The target is an S24 family peptidase from Sphingobium, possibly just one domain of it.

Target sequence: MSTPAERLRFARERAGFQSAKDAAASLGVPASTYIGHENGSRGIPRDRAPQYARKFKVTEEWLLYGKGEVDAEPEVPEGAERVVQVPLLGDVPAGPVREAVRHSRGFVLIPESEAPKDSYALRVSGESMNVHAPNGCTIIINPNDIDLFEGRRYVVRTGEGEATFKEYREGPARLVAVSTYDDYEDIRLGGEPIEVLGRVISVTTRL

Starting nanobody, numbered sequentially: DVQLVESGGGLVQPGGSLRLSCAASESIPRGASMAWYRQGPGEQRELVAVIYSTGGTEYADSVKGRFTISRDNAKNMVYLLMSNLRPEDTAVYYCNRLVGRPWGQGTQVTVSS

Predicted complex (target, then binder):
């Protein structure tokens, strides 16, 4: 229900620019032009939208159409990138990941830029997220990222159940399966405690 | 560590207004989905208002049209403007992540003549 202008203002403020004028200066765009886009007096040109999206670290699709994930993925640095070992664990660790390494089944190699502190890997069991993470694939989890953004995916625990892997969606706030099967129930948020155990940041599959 | 600090509560007459504030620490990413909750005497905590990561908002039926959630991402602040307050709005108000832990101290709102 928000407009592109409203989303642009939100993105600018979230990025830490306190005024439209400051953002325009940083973008290298005439202030009057940018202000017109942010206040809705002019539509955001399609050829300008990528510049705004990059600056404010949002996706172009969300900015223009209000759909999909808000956050843009970070750009990969130019040149050779180091890889790091991420421990493959049998279950979500109860304590620090470094202490759980003793029980690891091995390691997964991933680019350093994609391996936040304390990342670990799990093997997926089940079909509830099989569009993105087929049964038997490996997922990489950042346990320190527990804040909810539309379209991001998380390992969660409800009640005394096992940890499960879901996607967060808004309007209403809920956790959903992303599956070729349609018999998974949404989990509404807002009342009952749900433990967010970390963000799923990548998936590795064997073909 | 304290991640969320609520303030702005107080004693107010029926029909009055208050603006609650929530200061989020730097450890909470700007723009994450955030919510206000309240807990009345002898009641369970209930969701009052949500501000989504996409910028949308949602309200409990009991407060729709009277309360407005907003945010200032540059300051990592979330607000709840409460208008036309009623005695049943008396509660401790909390802001939090949508999944609800950890909780801050909250801020008391009392609506009484």
């Amino acid at each position: 229900m928000s407009t592109p202008a409203e989303r642009l203002r939100f993105a600018r403020e979230r990025a830490g620019f306190q005024s439209a004028k400051d953002a325009a200066a940083s973008l290298g765009v005439p202030a009057s032009t940018y202000i017109g886009h942010e206040n809705g007096s002019r539509g955001i040109p399609r050829d300008r939208a990528p510049q705004y999206a990059r600056k404010f670290k949002v996706t172009e699709e969300w900015l223009l159409y209000g759909k999909g994930e808000v956050d843009a993925e970070p750009e990969v640095p130019e040149g050779a990138e180091r890889v790091v070992q991420v421990p493959l664990l049998g279950d979500v660790p109860a304590g620090p990941v470094r202490e759980a390494v003793r029980h690891s089944r091995g390691f997964v190699l991933i680019p350093e830029s994609e391996a936040p502190k304390d990342s670990y890997a799990l093997r997926v069991s089940g079909e509830s997220m099989n569009v993105h993470a087929p049964n038997g694939c490996t997922i990489i989890i950042n346990p320190n990222d527990i804040d909810l953004f539309e379209g991001r995916r998380y390992v969660v625990r409800t009640g005394e159940g096992e940890a499960t892997f879901k996607e967060y969606r808004e309007g209403p706030a809920r956790l959903v399966a992303v599956s070729t099967y349609d018999d998974y129930e949404d989990i509404r948020l807002g009342g009952e405690p749900i433990e967010v155990l970390g963000r799923v940041i990548s998936v590795t599959t064997r073909l | 560590d304290v991640q969320l600090v609520e303030s702005g509560g107080g004693l107010v007459q029926p029909g009055g207004s208050l603006r609650l504030s929530c200061a989020a620490s730097e450890s909470i990413p700007r723009g994450a989905s955030m919510a206000w909750y309240r807990q009345g005497p002898g009641e369970q905590r209930e969701l009052v208002a949500v501000i989504y990561s996409t910028g949308g908002t949602e309200y409990a039926d009991s407060v729709k049209g009277r309360f407005t959630i907003s945010r200032d991402n540059a300051k990592n602040m979330v607000y709840l403007l409460m208008s036309n307050l009623r005695p049943e709005d008396t509660a401790v108000y909390y802001c939090n992540r949508l999944v609800g832990r950890p909780w801050g101290q909250g801020t008391q709102v009392t609506v009484s003549s």

Every structure and binding outcome here is computed, and none is measured.

The first round changes the binder's Leu98 to Lys. This CDR3 leucine rests against the target's Leu148, Tyr168, Ala173 and Leu189. Compared with the starting design, our initial reference, the variant ranks far lower for predicted binding. No reliable pose emerges, probably because this largely nonpolar patch offers nothing to offset burying a charge.

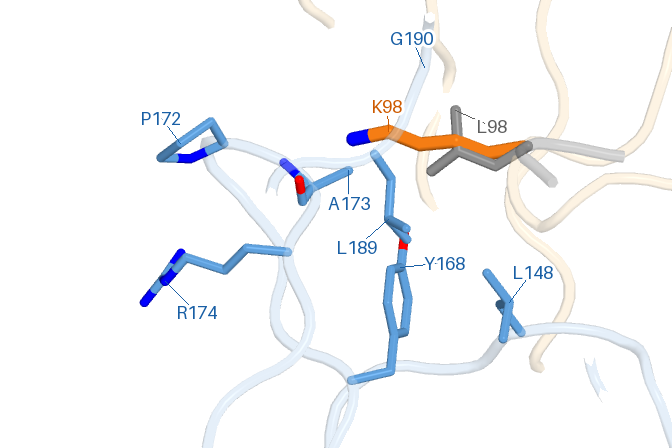
Leu98 to Lys, overlaid on the earlier pose near target Leu148, Tyr168, Ala173 and Leu189, with the old side chain gray, the new one orange and target residues blue. Dashes in these pictures mark polar contacts in a single prediction; the discussion ignores those that don't recur across predictions.

Next comes Arg97 to Met, also in CDR3. The arginine lies against the target's Ile146 and forms a salt bridge with its Asp147. Predicted binding drops sharply, and the binder cannot be placed with confidence. Methionine keeps much of the length but lacks the charged, hydrogen-bonding tip, which likely matters here.

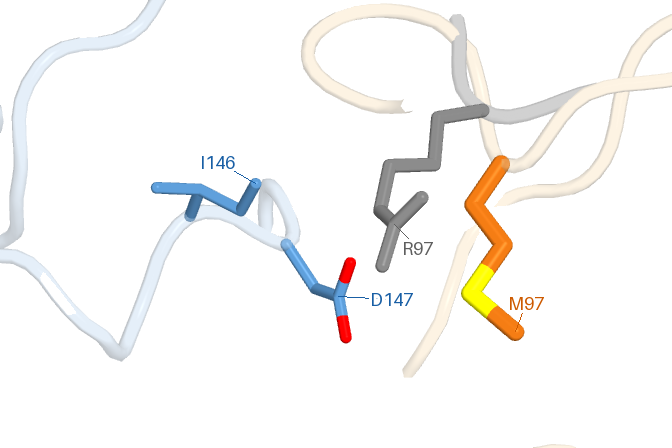
Arg97 to Met, with target Ile146 and Asp147.

In CDR1, Pro29 to Ser replaces a ring that touches the target's Asp147 and Phe149. The edited binder is expected to bind much more strongly, and becomes the reference. Serine keeps both contacts and hydrogen-bonds to Asp147 through its side chain and backbone. Removing proline frees a backbone NH and relaxes the loop, which may matter more than the hydroxyl.

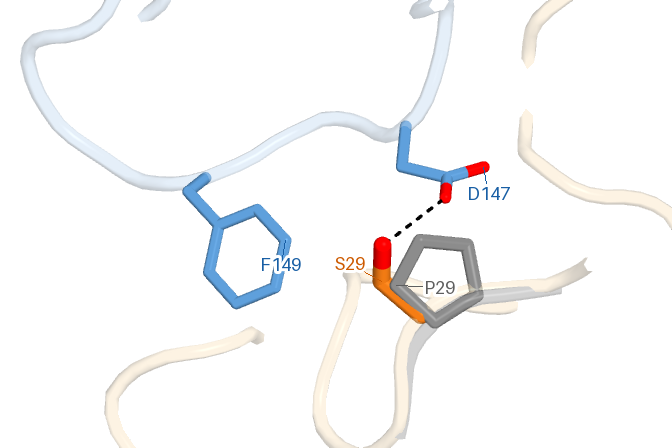
Pro29 to Ser, with target Asp147 and Phe149.

Met34 to Arg alters a CDR1 residue with no consistent target contact. Predicted affinity rises, and this design, carrying Ser29 and Arg34, takes over as the reference. Arg34 forms a salt bridge with the target's Asp147, the likely source of the gain. Meanwhile, the binder's Val99 gains a backbone hydrogen bond with target Ile194, and its Leu98 trades target Leu148 for Tyr168.

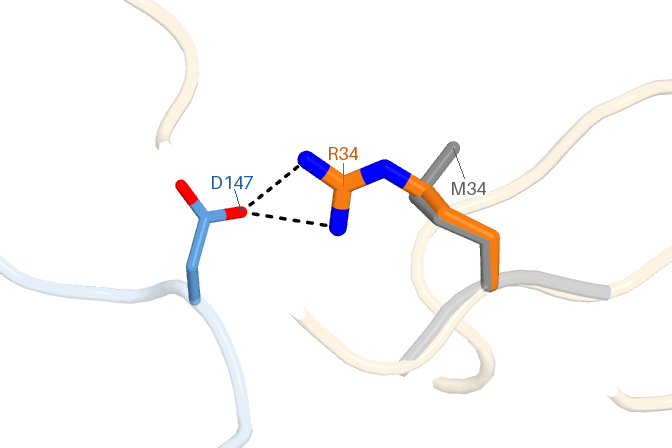
Met34 to Arg beside target Asp147, with the old binder overlaid on the new pose.

Ile28 to Leu concerns a CDR1 side chain that only grazes the target's Asp147. The edit has essentially no predicted effect, so the reference stands. Leucine is just as peripheral. The binder's Arg97 exchanges its salt bridge for a hydrogen bond to the backbone of target Ile146, apparently without cost.

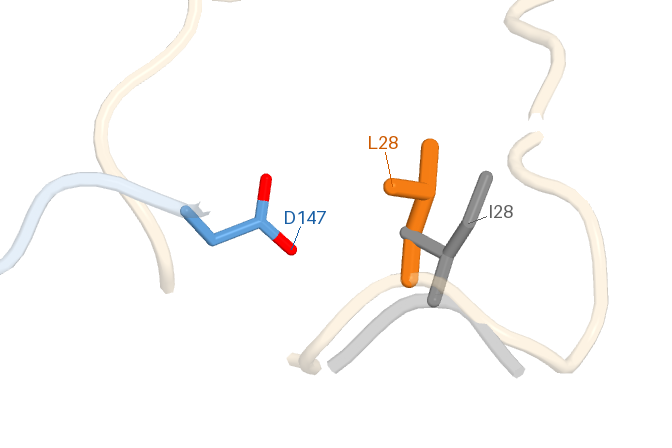
Ile28 to Leu, with target Asp147.

Now consider Ser33 to Phe. This CDR1 serine hydrogen-bonds to the target's Tyr168 and Glu170, and pairs backbone to backbone with its Leu148. Computed affinity declines. Only the backbone bond survives, and the binder's Tyr52 loses hold of target Ala173. The ring cannot replace the hydroxyl's bonds and probably crowds its neighbors.

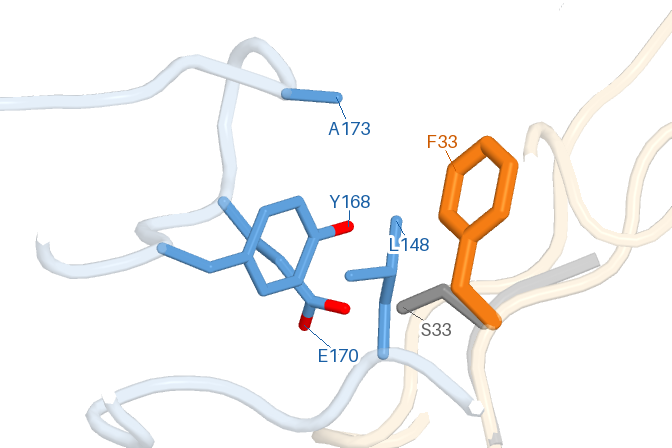
Ser33 to Phe, with target Leu148, Tyr168, Glu170 and Ala173.

Arg97 to Tyr returns to the binder residue that contacts the target's Ile146 and Asp147. Against the reference, the variant ranks far lower for predicted binding. Tyrosine turns instead to target Leu148 and Tyr168, hydrogen-bonding to the latter, and the binder's Arg34 also loses its salt bridge. Together with the methionine result, this suggests that neutral bulk cannot stand in for arginine.

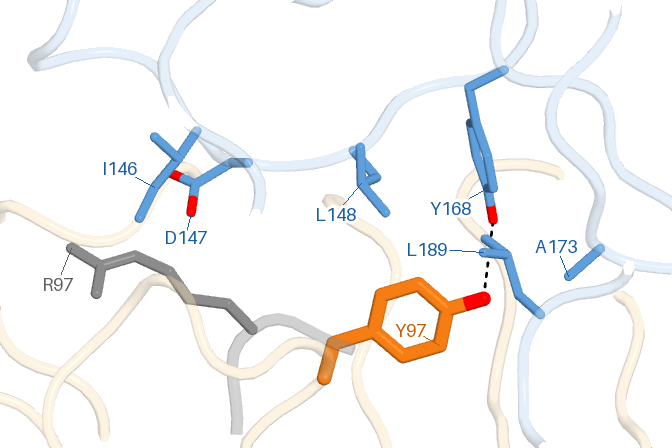
Arg97 to Tyr, with target Ile146, Asp147, Leu148 and Tyr168.

Ala32 to Lys lengthens a CDR1 residue nestled against the target's Asp147 and Phe149. Modelled binding falls steeply, and no dependable pose is found. A lysine near an aspartate may look attractive, but there is probably too little room for it.

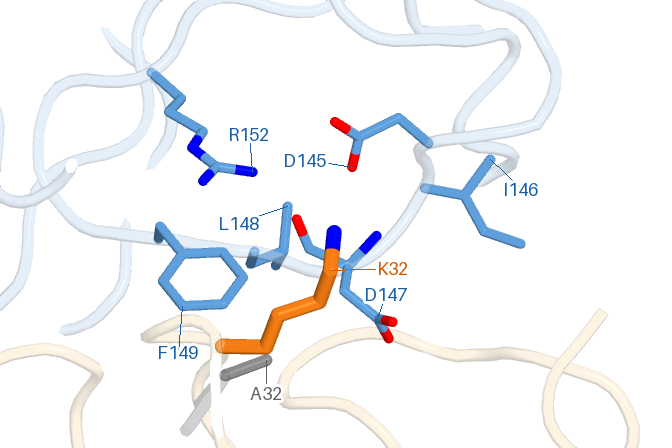
Ala32 to Lys, overlaid on the earlier pose near target Asp147, Leu148 and Phe149.

The following round tries Ser29 to Asp, where the binder's serine hydrogen-bonds to target Asp147 and touches Phe149. The variant is expected to bind about as strongly, and Ser29 stays. Aspartate still touches both, but loses the hydrogen bonds and sits near the like charges of target Asp145 and Asp147. This tolerance suggests that the earlier gain came mainly from removing proline.

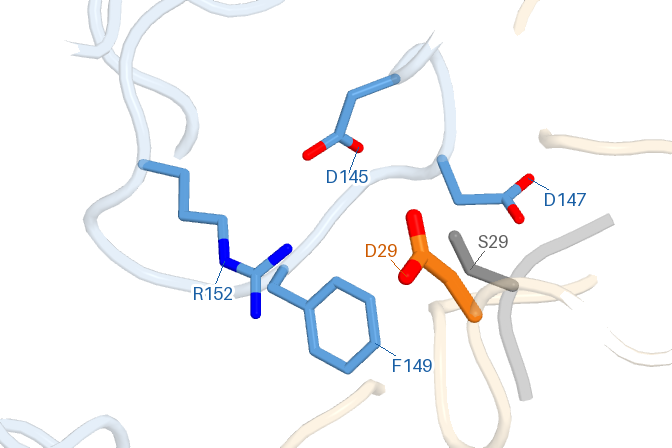
Ser29 to Asp, with target Asp145, Asp147, Phe149 and Arg152.

Arg30 to Gln removes a charge from a CDR1 residue that just brushes the target's Phe149. Predicted affinity holds steady, leaving the reference unchanged. Glutamine makes equally faint contact, so this side chain probably contributes little.

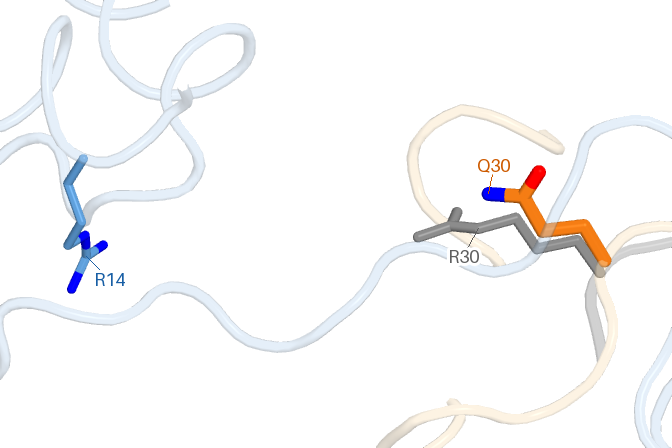
Arg30 to Gln, with target Arg14.

In CDR2, Ser53 to Lys replaces a residue that touches the target's Phe149 and hydrogen-bonds to Glu170 and the Glu150 backbone. The edit is predicted to be strongly unfavorable. Lysine keeps only the Phe149 contact and the pose shifts, breaking the links from binder Ser33 to Glu170 and from Arg34 to Asp147. Despite the nearby glutamates, a long, charged chain seems hard to accommodate.

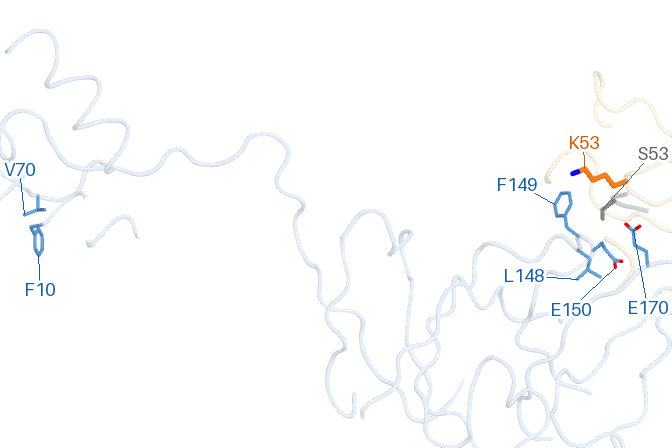
Ser53 to Lys, with target Phe149, Glu150 and Glu170.

Ser53 to Phe gives up the same hydroxyl beside the target's Phe149, Glu150 and Glu170. Computed affinity is about level, and the reference keeps its serine. The hydrogen bonds at this position vanish, but the ring settles against target Phe10, Arg14, Trp62 and Phe149. Aromatic packing plausibly repays the loss in a way lysine cannot.

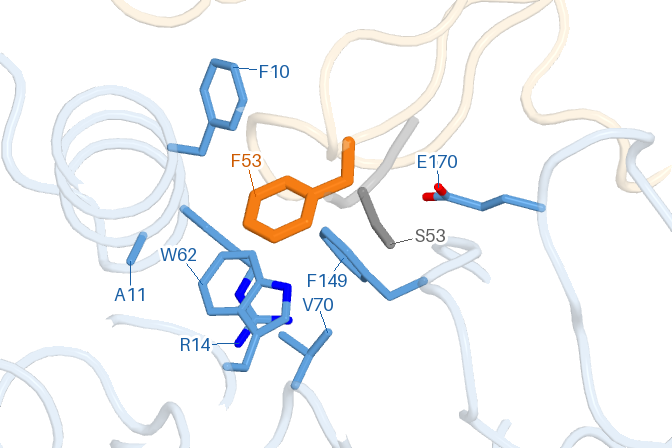
Ser53 to Phe, with target Phe10, Arg14, Trp62 and Phe149.

Gly31 to Glu adds a side chain where CDR1 only skims the target's Phe149. The variant ranks below the reference for predicted binding. Glutamate leans on Phe149, but the binder's Arg34 loses its salt bridge and Ser33 its packing against target Tyr168. The loop may need glycine's flexibility to position these residues.

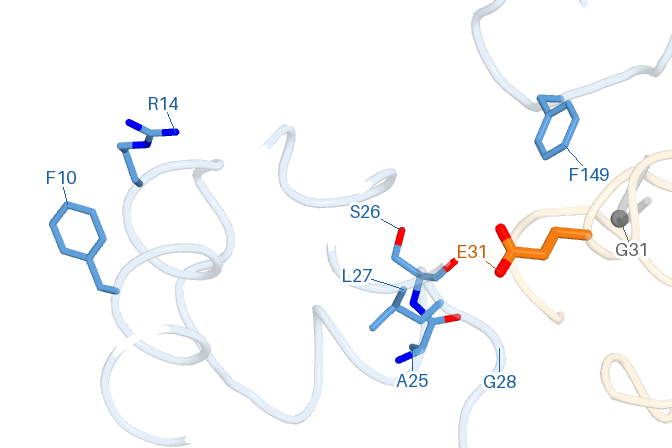
Gly31 to Glu, with target Phe10, Arg14 and Phe149.

Tyr52 to Ala trims a CDR2 residue that covers the target's Glu170, Gly171 and Ala173 and hydrogen-bonds to the Ala173 backbone. Modelled binding weakens. Alanine reaches only Glu170, and the binder's Leu98 also leaves Ala173. Small gains elsewhere apparently cannot make up for uncovering this target loop.

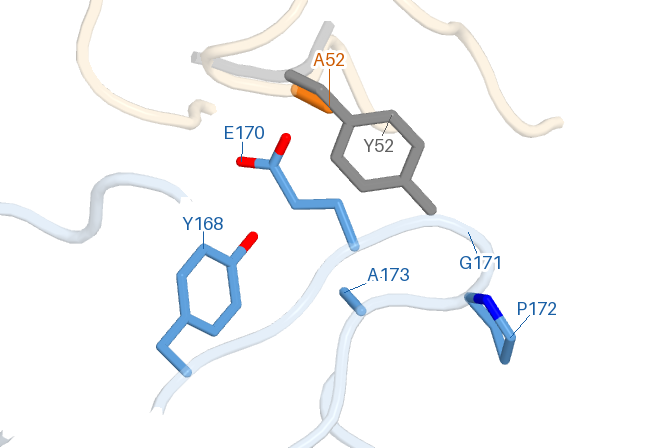
Tyr52 to Ala, with target Glu170, Gly171, Pro172 and Ala173.

Ala32 to Pro revisits the CDR1 residue tucked against the target's Asp147 and Phe149. The variant is expected to bind about equally well and is not adopted. Proline keeps both contacts, although the binder's Ser29 lets go of Asp147. A compact side chain seems to fit where lysine does not.

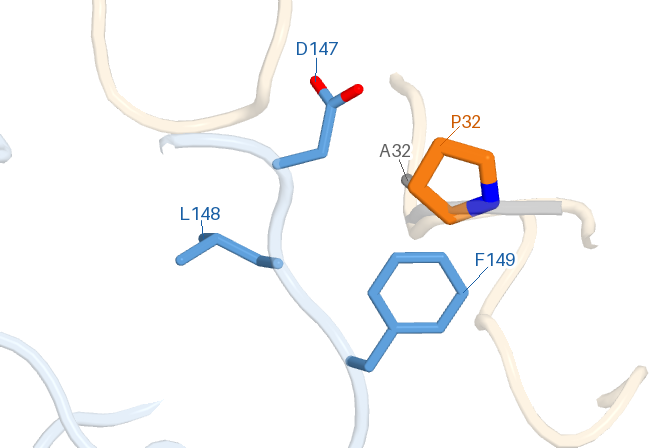
Ala32 to Pro, with target Asp147, Leu148 and Phe149.

The best design overall carries Pro29 to Ser and Met34 to Arg. Its predicted binding is far better than the starting design's, and its modelled interface is moderately confident.

Final sequence: DVQLVESGGGLVQPGGSLRLSCAASESISRGASRAWYRQGPGEQRELVAVIYSTGGTEYADSVKGRFTISRDNAKNMVYLLMSNLRPEDTAVYYCNRLVGRPWGQGTQVTVSS

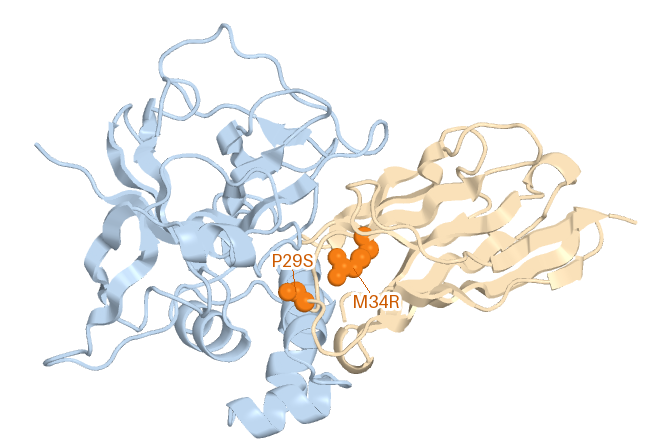
The final complex, with the target pale blue, the binder pale orange and the side chains that differ from the start as orange spheres.

The predictions favor a binder that meets the target's Asp147 with arginines at positions 34 and 97. They also favor a small hydrogen-bonding residue at binder position 33, facing target Tyr168 and Glu170, a broad tyrosine at 52 over the target's Glu170 to Ala173 loop, and a nonpolar leucine at 98 against target Tyr168 and Ala173. Within the binder's CDR1, they prefer serine or aspartate over proline at 29, glycine at 31 and a compact residue at 32. Binder position 53 accepts either serine's hydrogen bonds or phenylalanine's packing, while 28 and 30 tolerate the substitutions tried.

In the binder, the predictions argue against lysine at 32, 53 or 98, glutamate at 31, a bulky ring at 33, alanine at 52, and methionine or tyrosine at 97. Although the site is rich in acidic residues, added positive charge appears to help only where it has room and can reach a partner.